The target is a DUF4123 domain-containing protein from Tateyamaria.

Target sequence: MSSSHTYGVIDLASAVDFRSPVVALSPPKGCSLLDEETYFDTLAVGPWLIDLDLCPDIGAVWRKEVRDRSCGYTVFTDLALADLRRHLRKFALAELEDAPKPVFFRYFDARVIRTFLTGGFTDAQRAQFLAPFDGLEVAAADGTGTQYFEPDAAPVSAVAQGG

Starting minibinder: MLKLPGKPEHVEREFQDGDISFRVTRFVNDNGIPFLVVEGTRDGRTVKVVIALDDNMEAVVKLIRLLLQ

The two are predicted to dock like this:
Amino acid sequence: MSSSHTYGVIDLASAVDFRSPVVALSPPKGCSLLDEETYFDTLAVGPWLIDLDLCPDIGAVWRKEVRDRSCGYTVFTDLALADLRRHLRKFALAELEDAPKPVFFRYFDARVIRTFLTGGFTDAQRAQFLAPFDGLEVAAADGTGTQYFEPDAAPVSAVAQGG
Amino acid sequence: MLKLPGKPEHVEREFQDGDISFRVTRFVNDNGIPFLVVEGTRDGRTVKVVIALDDNMEAVVKLIRLLLQ
């Protein structure tokens, strides 16, 4: 039985008013996206996952106070909190074509994920990122609403892409 | 590990924040999508982070400080 969840991905470095209520969360309501051995002061300004269905006070203001300000984005998925965390963290490290040293990829940042889902990723990377999601919703770049991304029904589009 | 396509165009800016030296380089991929790579250096240790053009630099600086700890 699929049971879809509405999750928030939030960057507490930019969402100052949410630091106190979010860091008080524990599974299944929320968890940090940083390593478990991270000091608390570091966690309080880092990225978090929130099950918005289990956190109605945060959920009530999520769209206006977080999503629309690009301080986070929304994921719709059947994954449990721990599995979503594991999936997202697979994208934490990247490699640039000409650089031998890994770079940190801010998969939790609304502007980064919008940019890369729109064309920064290869088709294969986009598909890998979105595969376990029913959808992903992020504030539009022009400030006029949201963009919505979902996995393709087929592995790779066989039709010409309009760009 | 993601192998991100893209080539550097130019260094956008350099600045200091506390004990960390920052360099921001503009990249563009084959699809014409621009992004920035922010490099923070402290005591010979360097961390690089990919960000969007309109990203919150204050949040990025805080993240780099965390990663350099």

All structures and binding changes described here are computational predictions, unconfirmed by measurement.

## Trial 1: K48D

Assuming the binder acquires K48D, its complex with the target is predicted to be more stable. Position 48 lies in the binder's fifth strand, resting against target V103 and making a backbone hydrogen bond with target F104. Aspartate keeps both interactions and adds a salt bridge to target K101, which also pairs with binder E39. Elsewhere, binder L4 gains a backbone bond to target E97, while binder K7 loses its salt bridge to that residue. Removing a lysine near K101 may help, but with several contacts shifting, the cause is uncertain. K48D enters the baseline.

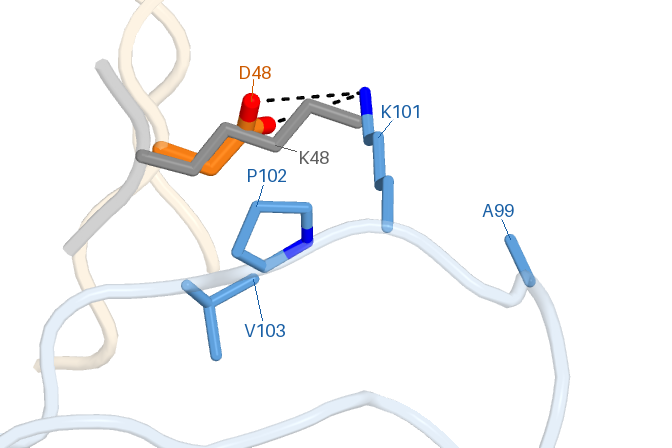
K48D with target A99, K101, P102 and V103, showing the old side chain in gray, the new one in orange and target residues in blue. Here and below, any dashes link polar atoms that lie close in one sampled model; some don't hold up in repeat predictions, and the text doesn't count them.

## Trial 2: I33H

What I33H produces, in the model, is weaker binding. In the binder's fourth strand, I33 lies against the target loop at G119 and G120. Histidine touches only G119, and nearby binder N31 loses its hydrogen bond to that glycine's backbone. Glycines leave the main chain exposed, and a rigid, flat ring may fit this surface less well than an aliphatic chain. The baseline keeps I33.

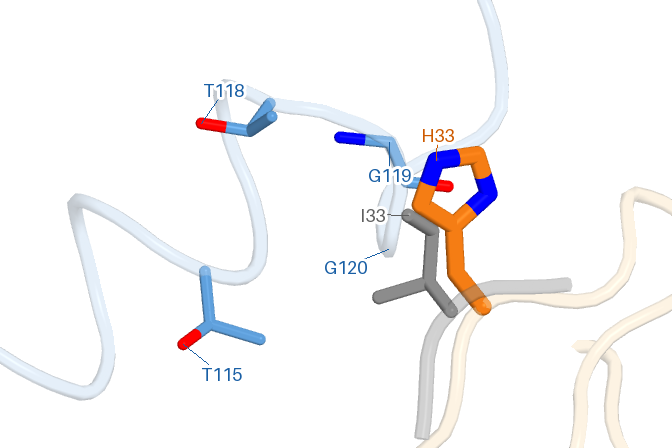
I33H with target T115, T118, G119 and G120.

## Trial 3: D48R

The predicted effect of D48R on binding, judged against the baseline, is about neutral. Arginine preserves the contact with target V103 and the backbone bond to F104, but places a positive charge beside target K101, whose salt bridges to binder residues 48 and 39 disappear. Since arginine does about as well as aspartate, charge pairing alone cannot explain the earlier gain over lysine. D48 stays.

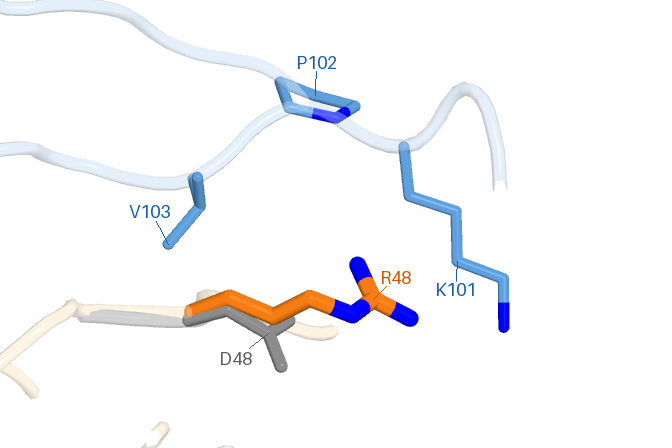
D48R with target K101, P102 and V103.

## Trial 4: D54E

Computed affinity after D54E stands roughly level with that of the baseline. In the loop after the binder's fifth strand, D54 forms salt bridges with R111 and R114 on a target helix, and its backbone hydrogen-bonds to R111. The longer glutamate only grazes these arginines and target T115 and A141. A negative charge near this basic patch may be enough, even without close pairing. The mutation is not kept.

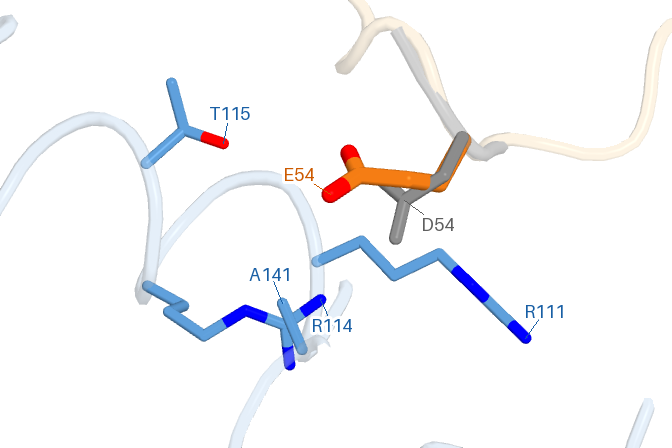
D54E with target R111, R114, T115 and A141.

## Trial 5: V49N

Under V49N, the interface with the target is expected to become stronger. This fifth-strand residue touches target F104 and R106 as either valine or asparagine. The changes lie elsewhere: binder L2 recovers a backbone bond to target L93, and binder G6 and K7 engage target E97. Meanwhile, binder D54 loses its salt bridge to R111, and binder L63 draws away from F104 and R106. A polar amide may suit the neighborhood of R106 better than a hydrocarbon does, although no new hydrogen bond from N49 supports this. V49N joins K48D in the baseline.

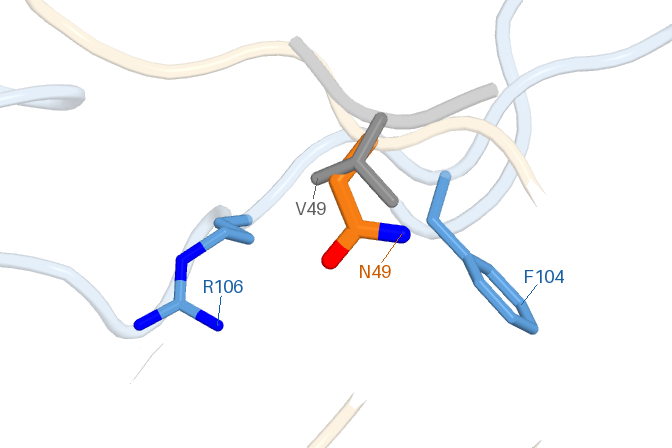
V49N with target F104 and R106.

## Trial 6: I33K

Introduced into this binder, I33K is predicted to make little difference to binding. Lysine retains isoleucine's contacts with target G119 and G120, reaches T115, and hydrogen-bonds to T118, including its backbone. Its flexible aliphatic stem can apparently cover the glycines as histidine could not, so the site seems sensitive to shape more than to polarity. The extra hydrogen bonding brings no clear gain, and I33 remains.

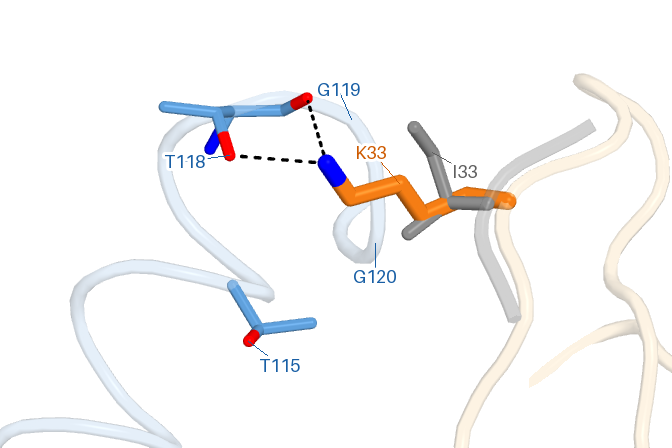
I33K with target T115, T118, G119 and G120.

## Trial 7: L66A

With L66A, the modelled complex is about as stable as before. Near the end of the binder's helix, L66 touches target T42, and the much smaller alanine still does. Binder V37 loses contact with target L96 without evident cost. Leucine's bulk appears to add little here, and the baseline is unchanged.

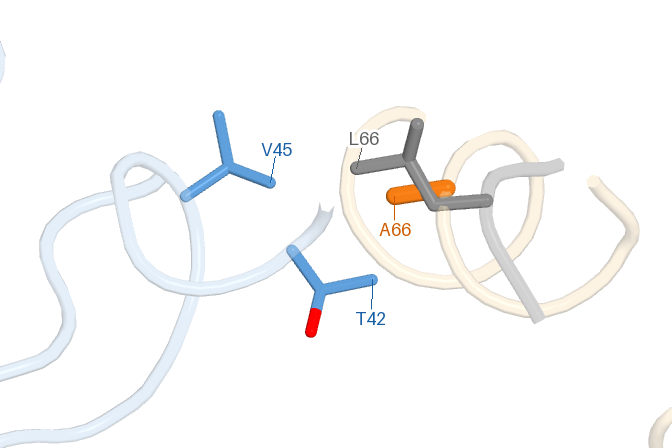
L66A with target T42 and V45.

## Trial 8: D54S

What D54S yields is much weaker predicted binding. The short, uncharged serine has no lasting contact with the target, giving up the salt bridge to R114 and the interactions with R111. The binder also sits differently: its N49 now bonds to the backbone of target P102 and F104, while its L4 and G6 lose their bonds to target E97. Given that glutamate was tolerated, the likely requirement is a negative charge, which may help hold the whole binder in position. D54 is retained.

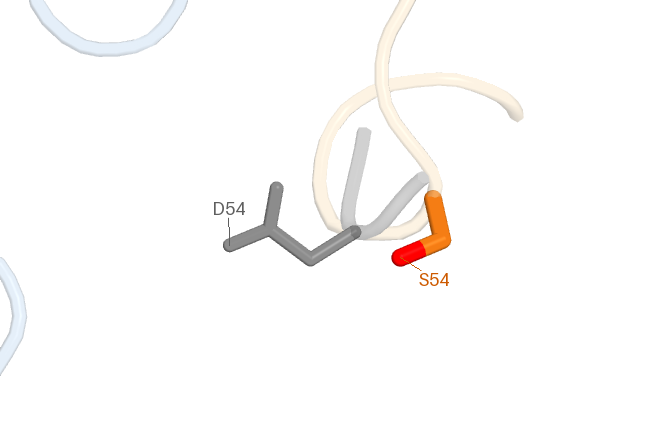
D54S, with the old binder laid onto the new pose and no target residue close enough to be drawn.

## Trial 9: P5M

Against the baseline, the computed effect of P5M is essentially neutral. In the loop after the binder's first strand, P5 rests on target T122, whereas methionine leans toward target E97. One contact replaces another, suggesting that neither proline's rigidity nor its contact with T122 is critical. The mutation is not carried forward.

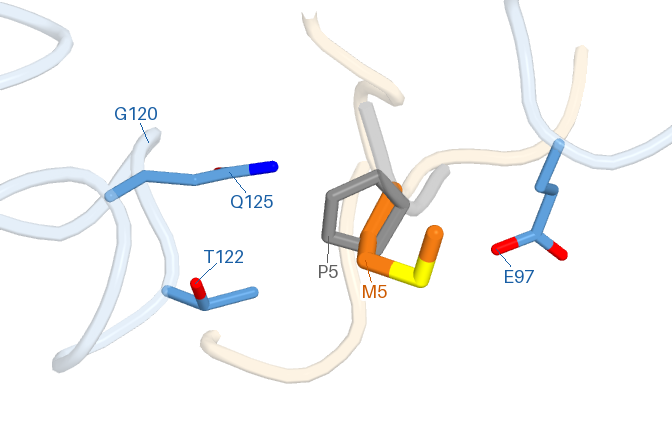
P5M with target E97, G120, T122 and Q125.

## Trial 10: K7P

Predicted affinity after K7P is close to that of the baseline. In the binder's second strand, K7 forms a salt bridge with target E97. Proline cannot, and touches target D98 instead. Binder G6 also loses its bond to E97, and binder L4 and P5 leave target F116 and T122, respectively. These contacts do not explain why the outcome changes so little. K7 stays.

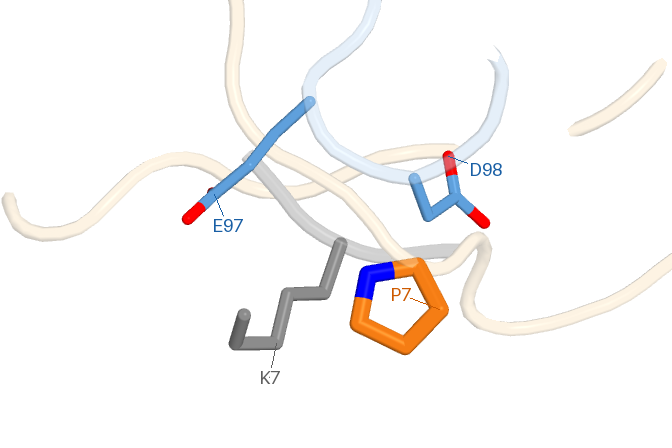
K7P with target E97 and D98.

## Trial 11: F35H

Under F35H, the modelled interface becomes much weaker. From the binder's fourth strand, F35 contacts both L96 and F116 of the target. Histidine keeps F116 but loses L96, and binder L2 loses its backbone bond to target L93. New contacts from the binder's helix to target F104 and Y39 do not compensate. A smaller, polar ring probably covers this hydrophobic patch poorly and is costly to remove from water. The baseline keeps F35.

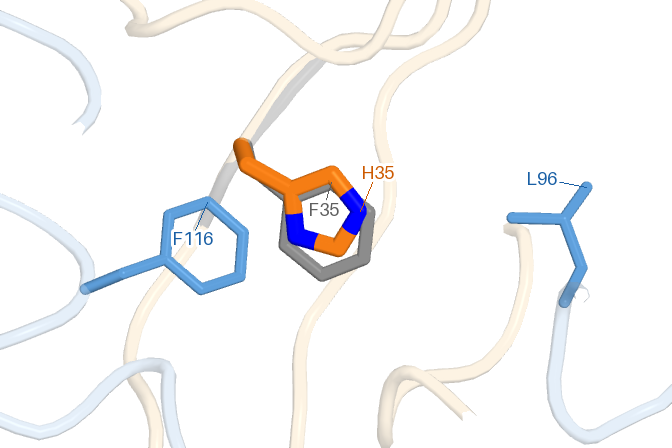
F35H with target L96 and F116.

## Trial 12: L2I

As a change to the binder, L2I is expected to be roughly neutral for binding. In the first strand, L2 nestles among target F91, A94, F105, F121 and Q125, with backbone bonds to L93 and E95. Isoleucine, which branches closer to the main chain, keeps only F91, A94 and the E95 bond. Binder K3 gains a contact with E95, while binder G6 loses its bond to E97. Partial hydrophobic filling may suffice at this site. L2 remains.

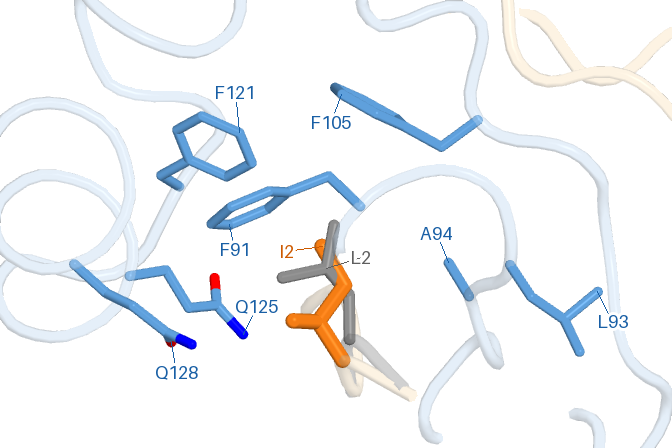
L2I with target F91, L93, A94, F105, F121, Q125 and Q128.

## Trial 13: K7S

If the binder takes on K7S, the complex is predicted to remain about as stable. Serine exchanges lysine's salt bridge with target E97 for a hydrogen bond to target D98. Together with the proline result, this suggests that the salt bridge is dispensable, perhaps because water competes well for charges along this acidic loop. The baseline does not change.

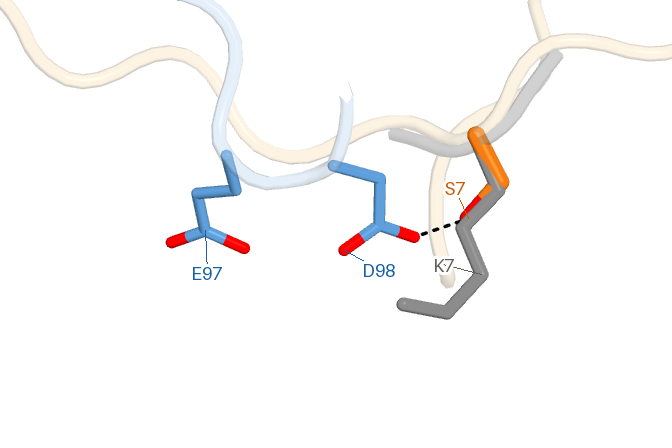
K7S with target E97 and D98.

## Trial 14: N49L

The computed result of N49L is weaker binding. Leucine touches the same target residues as asparagine, F104 and R106. Binder D54 regains its salt bridge to target R111, while binder A59 loses contact with target A13. Both valine and leucine now fall short of asparagine, consistent with a preference for a polar side chain, though the contacts at position 49 do not reveal why. N49 is kept.

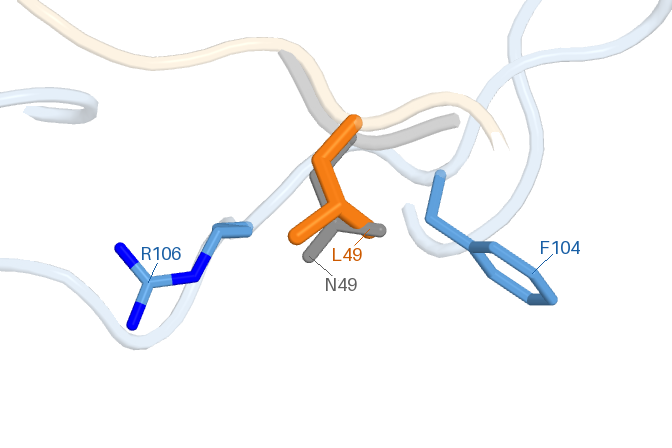
N49L with target F104 and R106.

## Trial 15: V50K

The predicted effect of V50K, relative to the baseline, is a large reduction in binding. V50, in the fifth strand, sits against target V103, F105 and F116 and makes a backbone bond to F104. Lysine loses all of these interactions and simply lies against F104. Binder N49 now makes a backbone bond to F104, and binder L4, G6 and K7 lose their links to target E97. A long, charged side chain probably cannot be buried at this site, forcing the paired strands out of register. V50 stays.

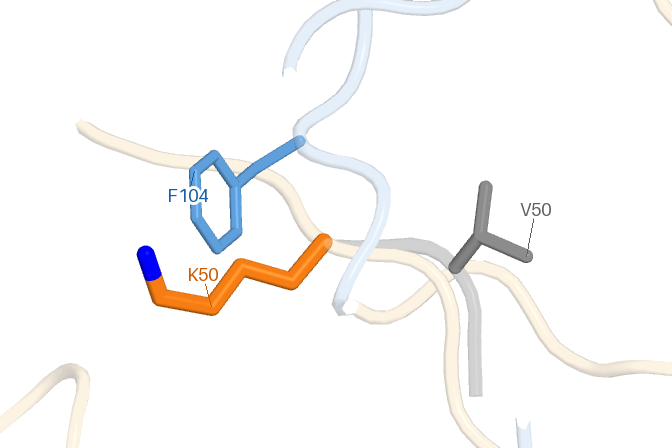
V50K with target F104, with the old binder laid onto the new pose.

## Trial 16: L63F

Modelled affinity after L63F stands above that of the baseline. On the binder's helix, L63 only brushes target R106 and F108. Phenylalanine settles against target L34, F104 and F108, and binder L66 gains a contact with target Y39. The larger aromatic side chain plausibly fills hydrophobic space that leucine left open. L63F is carried forward.

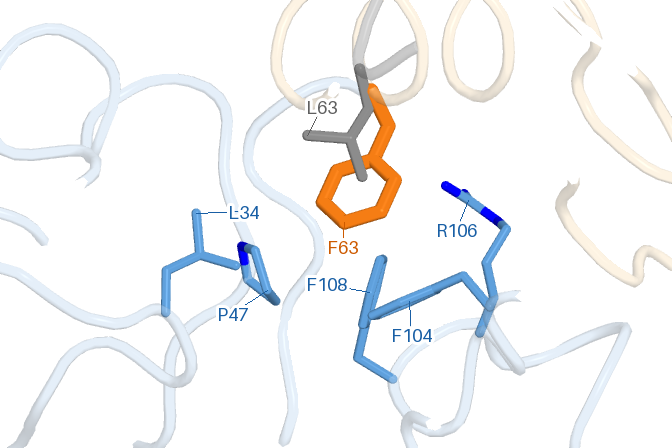
L63F with target L34, P47, F104, R106 and F108.

## The resulting design

The best design combines K48D, V49N and L63F. It is predicted to bind far better than the starting design, and its interface is modelled with confidence.

Final sequence: MLKLPGKPEHVEREFQDGDISFRVTRFVNDNGIPFLVVEGTRDGRTVDNVIALDDNMEAVVKFIRLLLQ

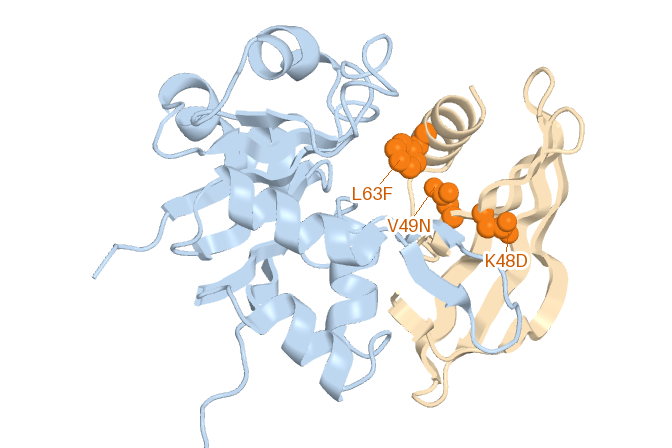
The final complex, with the target in pale blue, the binder in pale orange and side chains that differ from the start as orange spheres.

## What this target wants

The predictions favor a binder that pairs its backbone with the target in two places: binder residues 2 and 4 along target L93 to E97, and binder residues 48 and 50 with target F104. Hydrophobic side chains accompany this pairing. Binder V50 meets target V103, F105 and F116, and binder F35 covers L96 and F116. Binder L4, never varied, lies on the same surface, and either leucine or isoleucine serves at position 2. On the binder's helix, phenylalanine at 63 is favored against target L34, F104 and F108.

Among the polar positions, the predictions favor an acid at binder position 54, near target R111 and R114, and asparagine at 49, beside target F104 and R106. Position 48 does better with aspartate or arginine than with lysine, and position 33 accepts isoleucine or lysine over the target's glycine loop. Positions 5, 7 and 66 tolerate the substitutions tried.

The changes most to avoid, by prediction, are lysine at 50, histidine at 35 and loss of the negative charge at 54. Histidine at 33 and valine or leucine at 49 carry smaller predicted penalties.